# Editing a nanobody against quinol monooxygenase YgiN

The target was quinol monooxygenase YgiN from Actinomycetes: MHVLAEVRIGDLEQFLDVFADEGLGVRKGHGCRGTQVFTPADEDGRVVVLLDFPDHAAFEAFRTDPDAPPVMRRGGAQGPPTFTVLERVGVFPH

The starting nanobody, numbered sequentially rather than by an antibody scheme, was: QVQLQESGGGLEQPGGSLRLSCATSGVTLSDYLMGWYRQAPGKQRELVATFWSVDVPFYADFVEGRFTISRDNAKNTVYLQMNGLRPEDTAVYYCHAKDDSLRSLVPPEYWGQGTQVTVSS

Modelled complex:
């Protein structure tokens, strides 16, 4: 199950340091299987994260975890992420 | 049809308290992430407090434990309790709602008209 997260941040290096350490602990504790982090090509104050969770229940437990906001704040988050649940509607190998 | 109306602003002394209210209509509060933003003259609008999820609050660093966001679902109302007010808290405070259906890449957002908070220096 894939989820797209978007969040405003103050500093990319600070975000990535926390994301890779404390943030990993929170995500892994809820069964997150992997992540990819992007920035918009022309913007440094926003990150887009693609998250991989085993199911809706694991993601909901992560989204409602009261331990996540303090970690995000230490990573320079300027507000909560916006989450969008993605469904695969096609695969086009070529 | 989503409508947000702020109230409770006014003039206060440093160290004083105010309670802002946001009356909502056209929403079910559990379907939206509710929050408070502020804009001081000459500055960008900035987050004050919001819900991370239905029951988990998130506060900006400058709040420093002085403000509390809460809600009353029976009254369709969100509150911001502001204690220990400082002159730098002077701003227009806006209620904000963001669709939390998790179904849109660009979730709809809604804003109130704002309520003025002024803290004397």
């Amino acid at each position: 199950m894939h989820v797209l997260a978007e969040v405003r941040i103050g500093d990319l290096e600070q975000f990535l340091d926390v994301f890779a350490d404390e943030g990993l602990g929170v995500r892994k504790g809820h069964g997150c299987r992997g992540t990819q982090v992007f920035t918009p090509a022309d913007e440094d104050g926003r990150v887009v994260v693609l998250l991989d969770f085993p199911d809706h229940a694991a993601f909901e437990a992560f989204r409602t975890d009261p331990d996540a906001p303090p970690v995000m704040r230490r990573g320079g988050a300027q507000g909560p992420p916006t989450f969008t649940v993605l469904e695969r509607v096609g695969v086009f190998p070529h | 049809q989503v409508q947000l109306q702020e109230s409770g602003g006014g003039l206060e002394q440093p160290g004083g308290s105010l309670r802002l209210s946001c009356a909502t209509s056209g929403v079910t509060l559990s379907d939206y992430l509710m929050g408070w933003y502020r804009q001081a003259p000459g500055k960008q609008r900035e987050l004050v407090a919001t819900f991370w999820s239905v029951d988990v609050p998130f506060y900006a660093d400058f709040v420093e434990g002085r403000f509390t966001i809460s809600r009353d679902n029976a009254k369709n109302t969100v509150y911001l309790q502001m204690n220990g007010l400082r002159p730098e808290d002077t701003a227009v405070y806006y209620c904000h709602a963001k669709d939390d259906s998790l179904r849109s890449l660009v979730p709809p957002e809604y804003w109130g008209q704002g309520t003025q908070v002024t803290v004397s220096s």

Every structure and every effect on binding described here was computed, not measured.

Candidate 1. Three edits were made to the starting design, the first baseline: Phe58 to His in CDR2, and Asp100 to Phe and Leu102 to Tyr in CDR3. The model rated the result much less likely to bind, and gave it no reliable placement on the target. Phe58 had rested against the target's Pro69, Arg73 and Gly79, Asp100 had formed a salt bridge with its Arg63, and Leu102 had touched its Arg63, Phe83 and Val85. The new rings in CDR3 may have been too bulky, but no one edit could be blamed.

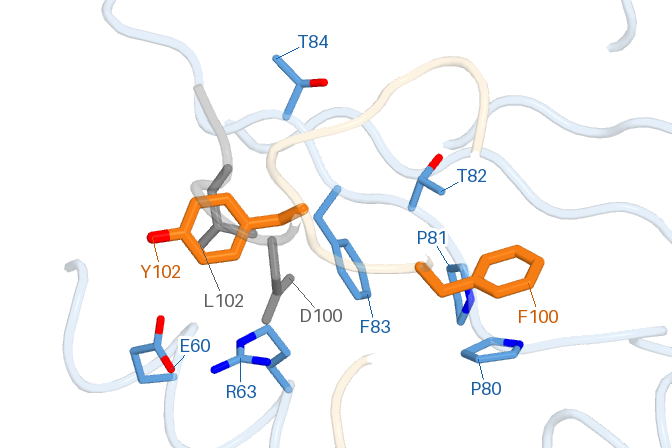
Leu102 to Tyr and Asp100 to Phe near the target's Arg63 and Phe83, with old side chains in gray, new ones in orange and target residues in blue. The close-ups each come from a single predicted structure, whose polar contacts are dashed; some don't hold up in repeat predictions, and the text doesn't count them.

Candidate 2. Trp52 to Glu in CDR2 was combined with Arg103 to Asp and Pro107 to Ser in CDR3. Predicted binding became far less likely, and the complex was too uncertain to read. Trp52 had covered the target's Ala68, Pro69, Met72, Pro80 and Pro81, a greasy patch poorly suited to a charged side chain. That made it the leading suspect, since Arg103 had only grazed the target's Thr84 and Pro107 had leaned on its Thr82.

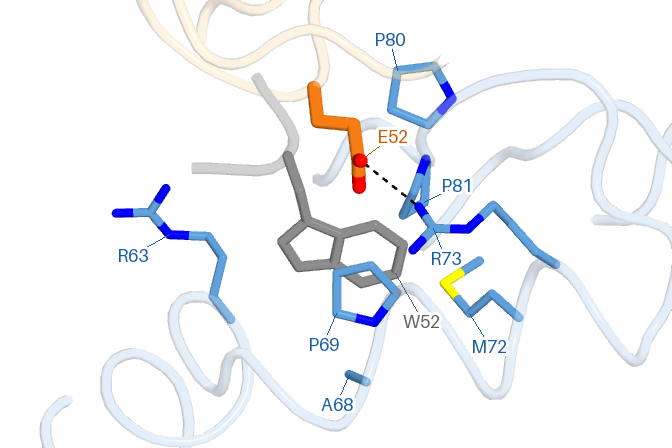
Trp52 to Glu, with the target's Pro69, Met72, Pro80 and Pro81.

Candidate 3. Ser53 to Asn, Phe58 to Val and Tyr59 to Pro, all in CDR2, left the nanobody less likely to bind, by the model. Asn53 touched the target's Arg63 instead of Thr64, and the smaller Val58 no longer reached its Gly79. Position 59 lost its backbone hydrogen bond to the target's Arg73, and the binder's Lys98 lost one to Thr82. These losses may have added up, and the starting design remained the baseline.

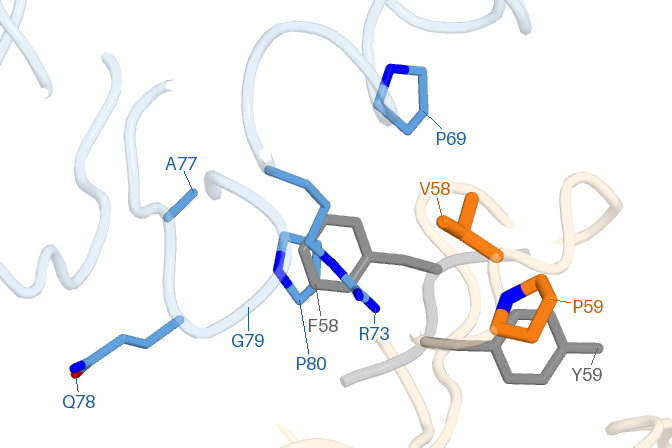
Phe58 to Val and Tyr59 to Pro, with the target's Pro69, Arg73 and Gly79.

Candidate 4. Ser53 to Ala in CDR2 came with Ser104 to Phe and Val106 to Thr in CDR3. This version was predicted to be more likely to bind, and became the baseline. Ala53 kept the contact with the target's Thr64 and added Arg63, perhaps because a small methyl group fitted neatly against that helix. Phe104 held the same backbone hydrogen bond to the target's Thr84 as serine had, while position 106 still made no lasting contact. These modest changes did not reveal which edit helped.

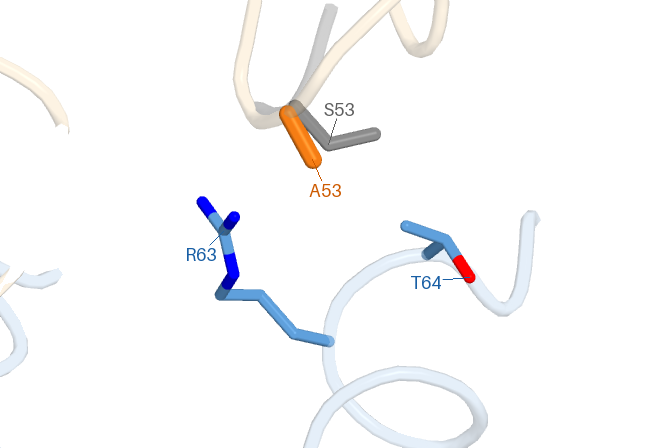
Ser53 to Ala, beside the target's Arg63 and Thr64.

Candidate 5. The edits were Val54 to Pro and Phe58 to Tyr in CDR2, and Lys98 to Gln in CDR3. Together they made binding more likely in the model, and all were carried forward. Pro54 met the target's Arg63, which valine had not steadily done. Tyr58 stayed on the target's Arg73 but traded Gln78 and Gly79 for Pro69, and Gln98 touched its Thr82 without lysine's hydrogen bond. The binder's Tyr59 and Asp61 lost their polar links to Arg73, while Trp52 came into contact with it. In CDR3, Thr106 gained a hydrogen bond to the target's Glu6, and Glu109 a salt bridge to its Arg8. The benefit may have come from this broader resettling.

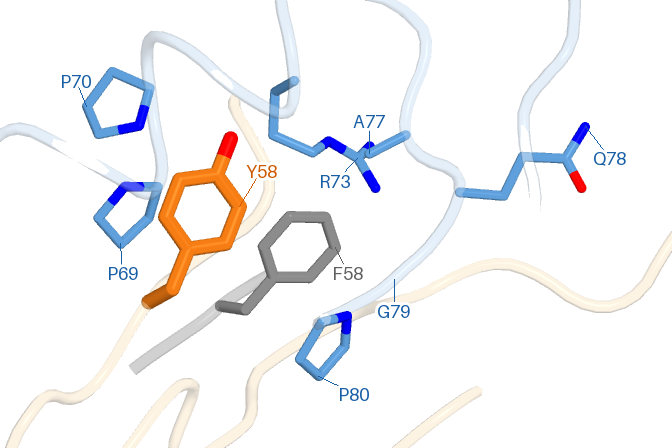
Phe58 to Tyr, with the target's Pro69, Arg73, Gln78 and Gly79.

Candidate 6. A single CDR1 edit, Leu33 to Asn, gave a design the model considered much less likely to bind, so it was dropped. Neither residue touched the target consistently. Yet the binder's Trp52 lost contact with the target's Arg73, Pro54 with Arg63, and Tyr58 with Pro69. Leucine probably supported CDR2 with nonpolar packing that a polar amide could not supply.

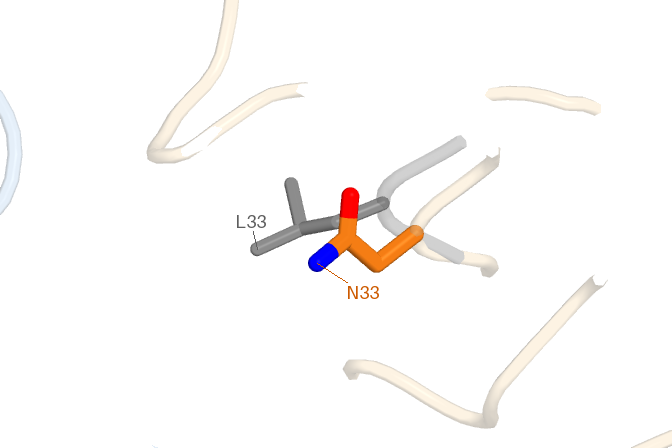
Leu33 to Asn, with no target residue near enough to be drawn.

Candidate 7. Ala53 to Arg in CDR2 was tried with Phe104 to Ile and Thr106 to Pro in CDR3. The computed chance of binding fell steeply, and no dependable complex emerged. Thr106 had hydrogen-bonded to the target's Glu6 through both backbone and side chain, and proline has neither a backbone NH nor a hydroxyl. Arg53 also put a long, positive side chain where alanine had met the target's Thr64, next to Arg63. Either could have hurt, as could Ile104 if it disturbed the backbone bond to the target's Thr84.

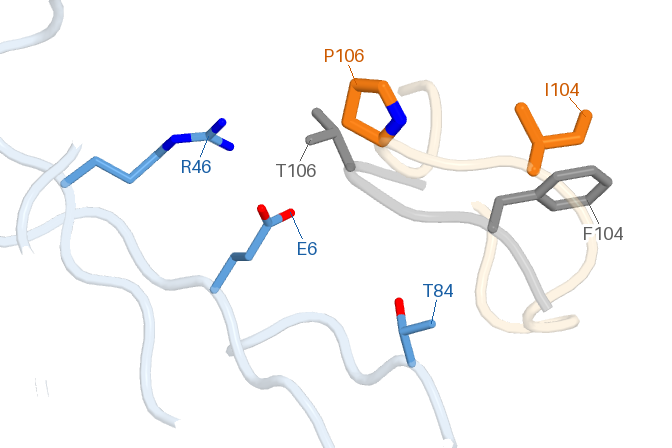
Thr106 to Pro and Phe104 to Ile, with the target's Glu6, Arg46 and Thr84.

Candidate 8. With Tyr58 to Gly in CDR2, plus Leu102 to Met and Arg103 to Phe in CDR3, the nanobody was far less likely to bind, by the model. Its position on the target was unresolved. Glycine removed the ring that had lain against the target's Pro69 and Arg73, a plausible cause. Leu102's fit against the target's Phe83 and Val85 might also have suffered, whereas Arg103 had had little contact to lose.

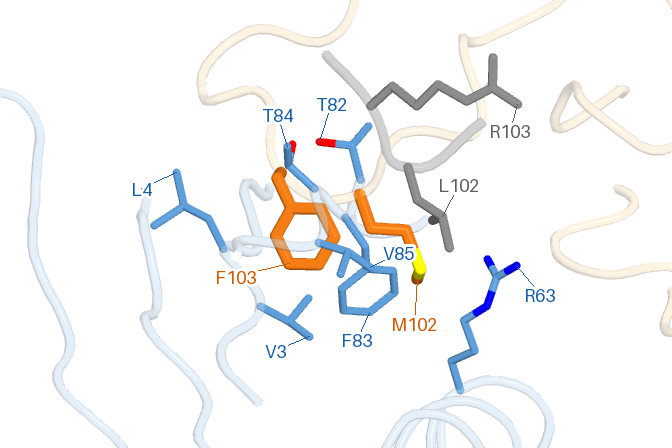
Leu102 to Met and Arg103 to Phe, laid onto the baseline's pose near the target's Phe83, Thr84 and Val85.

Candidate 9. Asp100 to Ser, alone in CDR3, left the predicted likelihood of binding about the same, and the baseline kept its aspartate. The salt bridge to the target's Arg63 gave way to a faint touch, while the binder's Leu102 picked up the target's Phe59. The bridge therefore seemed dispensable, perhaps because water competes well for such charges or because the new contact compensated.

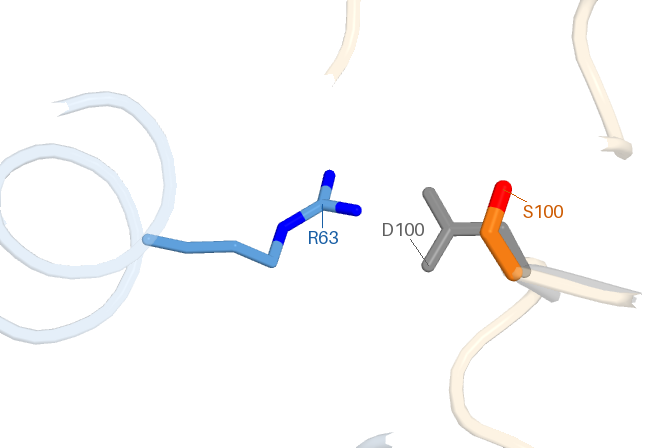
Asp100 to Ser, beside the target's Arg63.

Candidate 10. Next came Val56 to Ala in CDR2. The model judged binding much less likely, and valine stayed. It had sat against the target's Thr64, where alanine made no stable contact. Its branched side chain apparently filled a useful space, although the penalty was large for so small a visible change.

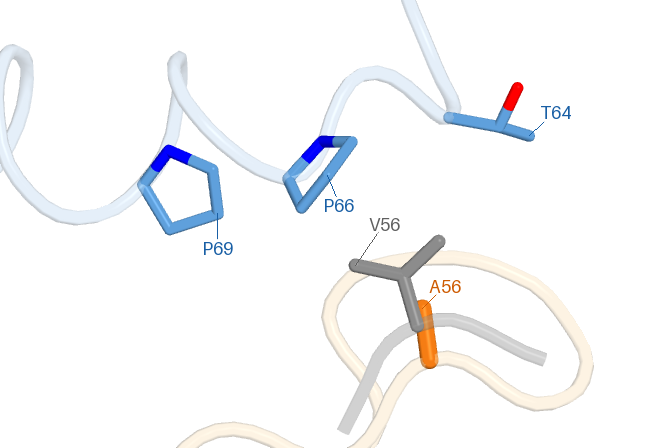
Val56 to Ala, with the target's Thr64, Pro66 and Pro69.

Candidate 11. Pro57 to Val, also in CDR2, made the design more likely to bind, by the model, and it took over as the baseline. Neither side chain held a contact with the target, but the binder's Leu33 now reached the target's Pro80. The effect was presumably indirect: valine suits an extended backbone and, without proline's ring, may have let the neighbouring residues settle better.

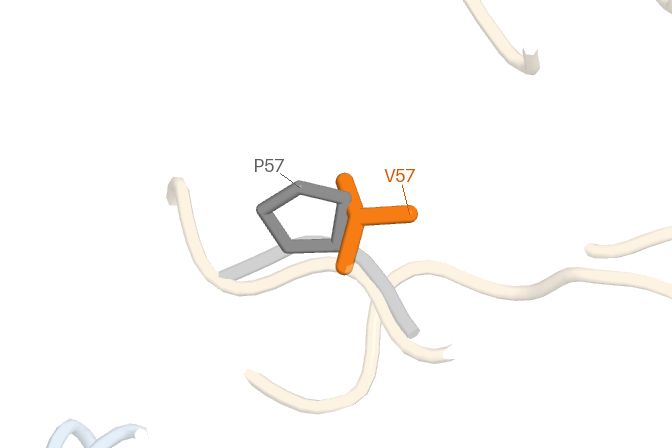
Pro57 to Val, with no target residue close enough to appear.

Candidate 12. Trp52 to Tyr in CDR2 joined Asp100 to Tyr and Pro107 to Thr in CDR3. The set was rejected, being predicted far less likely to bind. The nanobody shifted on the target. Tyr52 formed hydrogen bonds to the backbone of the target's Ala77 and Gly79, but lost tryptophan's contacts with Arg73 and Pro81. Tyr100 replaced the salt bridge to the target's Arg63 with a backbone hydrogen bond, and Thr107 bonded to the backbone of its Phe83. Meanwhile the binder's Leu47, Thr50 and Ala53 left the target's Arg73, Pro80 and Thr64, respectively. The new hydrogen bonds apparently did not repay the lost packing.

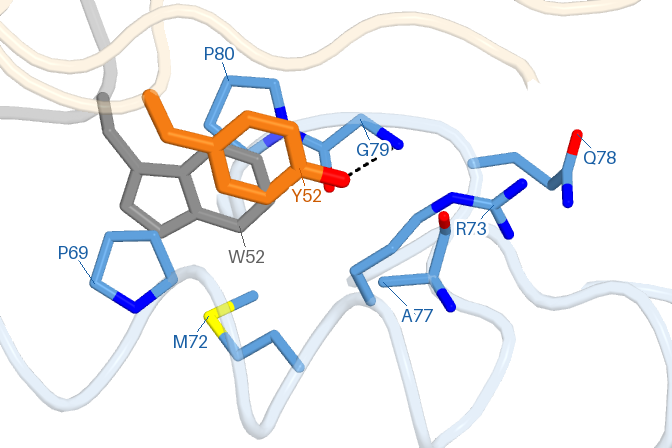
Trp52 to Tyr, with the target's Pro69, Met72, Ala77, Gly79 and Pro80.

Candidate 13. One edit went into each CDR: Leu33 to Phe, Ala53 to Asp and Leu105 to Trp. Binding looked much less likely to the model, which found no convincing arrangement for the pair. The original residues had touched the target's Pro80, Thr64 and Thr84, respectively. Each replacement was larger and one was charged, so crowding or a buried charge was possible, but the effects could not be separated.

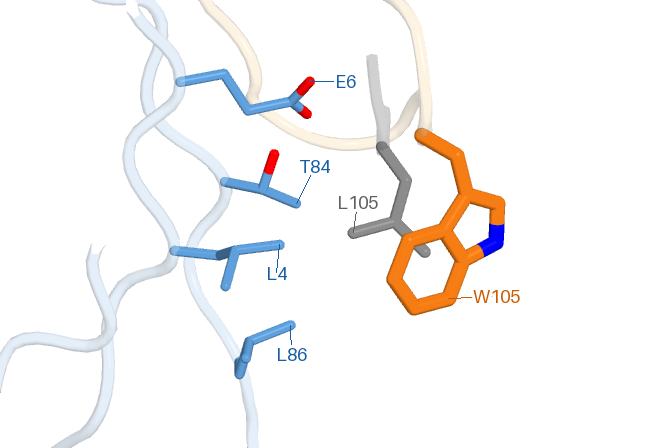
Leu105 to Trp, overlaid on the baseline's pose near the target's Leu4, Glu6, Thr84 and Leu86.

Candidate 14. Leu105 to Glu in CDR3 was tested by itself. It sharply lowered the predicted chance of binding, and left the binding geometry undetermined. Leucine had rested on the target's Thr84, near Leu4, Leu86 and Glu6. A carboxylate probably suited that partly greasy surface poorly, and Glu6 may also have repelled it.

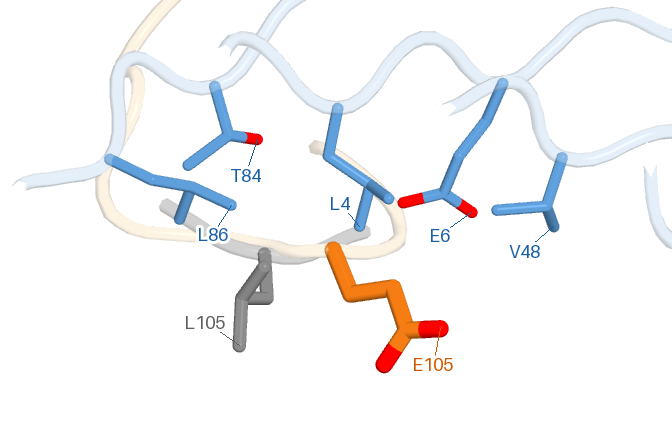
Leu105 to Glu, overlaid on the baseline's pose near the target's Leu4, Glu6, Thr84 and Leu86.

Candidate 15. Tyr58 to Trp in CDR2 accompanied Asp100 to Asn and Leu102 to Gln in CDR3. By the model, this nanobody was much less likely to bind, and the baseline stood. Trp58 spread further over the target, adding Met72 and the stretch from Ala77 to Pro80, but the binder's Leu33 lost Pro80, and its Leu47 and Trp52 lost Arg73. Asn100 only brushed the target's Arg63. Gln102 kept leucine's contacts with the target's Phe83 and Val85, including the backbone bond, but placed a polar group against them. That mismatch or the larger ring seemed likelier causes than the missing salt bridge, given candidate 9.

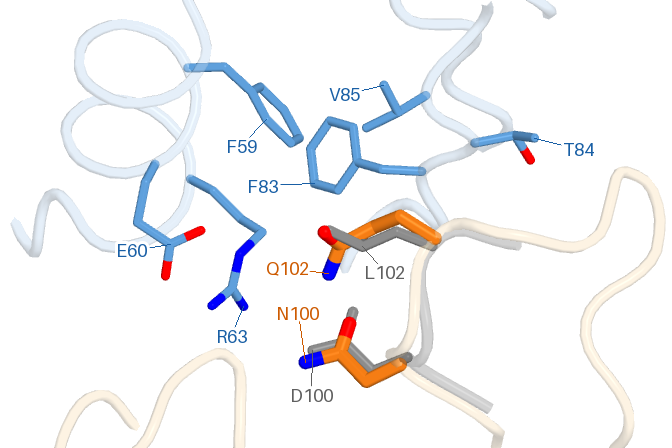
Leu102 to Gln and Asp100 to Asn, with the target's Arg63, Phe83 and Val85.

Candidate 16. The lone edit Leu105 to Arg in CDR3 made modelled binding far less likely, and was discarded. Arginine scarcely reached the target's Thr84, and its neighbours suffered too: Phe104 lost its backbone hydrogen bond to Thr84, and Thr106 a hydrogen bond to the target's Glu6. Since both charges had fared badly here, leucine's nonpolar fit probably mattered more than any pairing with Glu6.

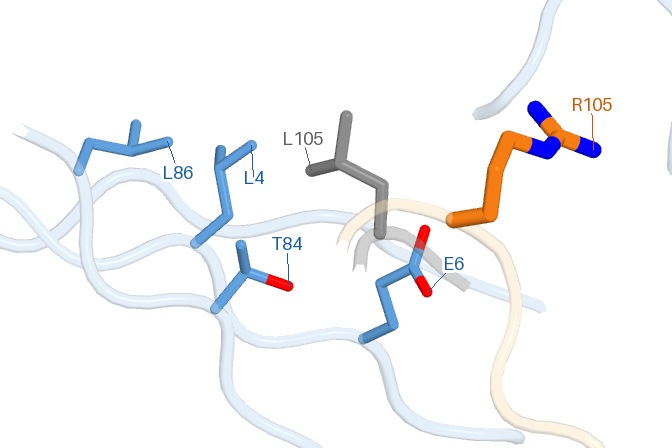
Leu105 to Arg, with the target's Leu4, Glu6, Thr84 and Leu86.

Candidate 17. Pro54 to Glu and Tyr58 to Phe in CDR2 were combined with Gln98 to Lys in CDR3. The model found the result much less likely to bind than the baseline. Glu54 lost proline's contact with the target's Arg63, despite their opposite charges. The other edits restored starting residues, and old contacts returned: Phe58 with the target's Gly79, Lys98 with its Thr82 by a hydrogen bond, and the binder's Asp61 with its Arg73 by a salt bridge. But the binder's Leu47 and Trp52 left Arg73, and Leu33 left Pro80. As in candidate 5, the model seemed to prefer packing around Arg73 to that salt bridge.

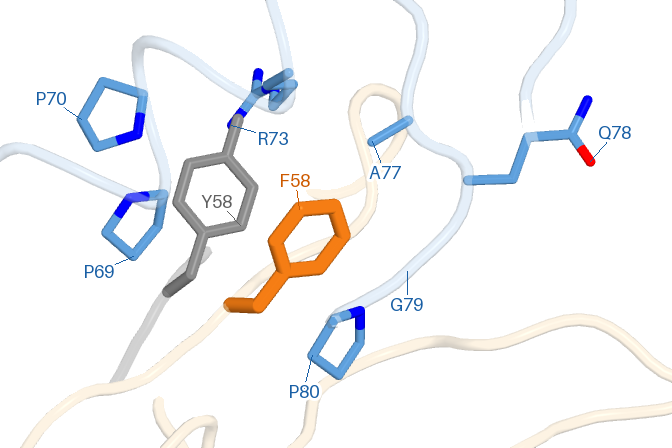
Tyr58 to Phe, with the target's Pro69, Arg73 and Gly79.

The best design was candidate 11, which had a confidently predicted interface and was far more likely to bind than the start, by the model. It carried Ser53 to Ala, Val54 to Pro, Pro57 to Val, Phe58 to Tyr, Lys98 to Gln, Ser104 to Phe and Val106 to Thr.

Its sequence was: QVQLQESGGGLEQPGGSLRLSCATSGVTLSDYLMGWYRQAPGKQRELVATFWAPDVVYYADFVEGRFTISRDNAKNTVYLQMNGLRPEDTAVYYCHAQDDSLRFLTPPEYWGQGTQVTVSS

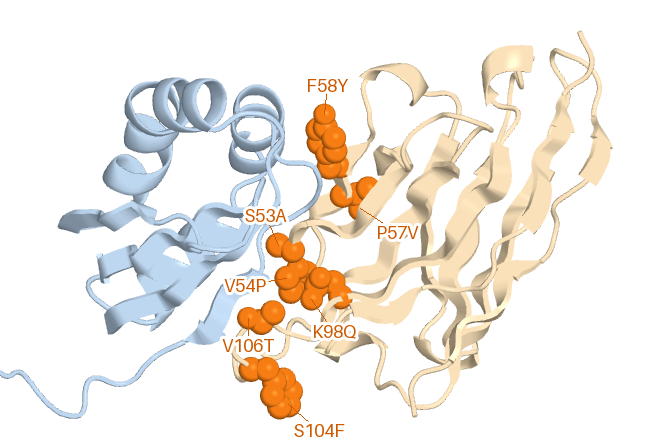
The whole final complex, with the target in pale blue, the binder in pale orange and the side chains that differ from the start as orange spheres.

The predictions favored a binder that gripped this target in two places. In CDR2, the best design spread Trp52 over the target's Pro69, Met72, Arg73, Pro80 and Pro81, with Tyr58 alongside and the compact Ala53, Pro54 and Val56 against its Arg63 and Thr64. In CDR3, the backbone at 102 and 104 bonded to the target's Val85 and Thr84, with Leu102 and Leu105 supplying nonpolar packing, and Thr106 and Glu109 reaching its Glu6 and Arg8.

Single edits gave the firmest guidance. The model favored leucine at binder positions 33 and 105 and valine at 56 and 57, and disfavored a polar residue at 33, a shorter one at 56 or either charge at 105. It had little need for the Asp100 salt bridge. Combined edits suggested, less certainly, avoiding charges at 52 to 54, a missing or oversized ring at 58, and proline at 106. Overall, the predictions favored snug nonpolar side chains and an undisturbed CDR3 backbone over extra bulk or charge.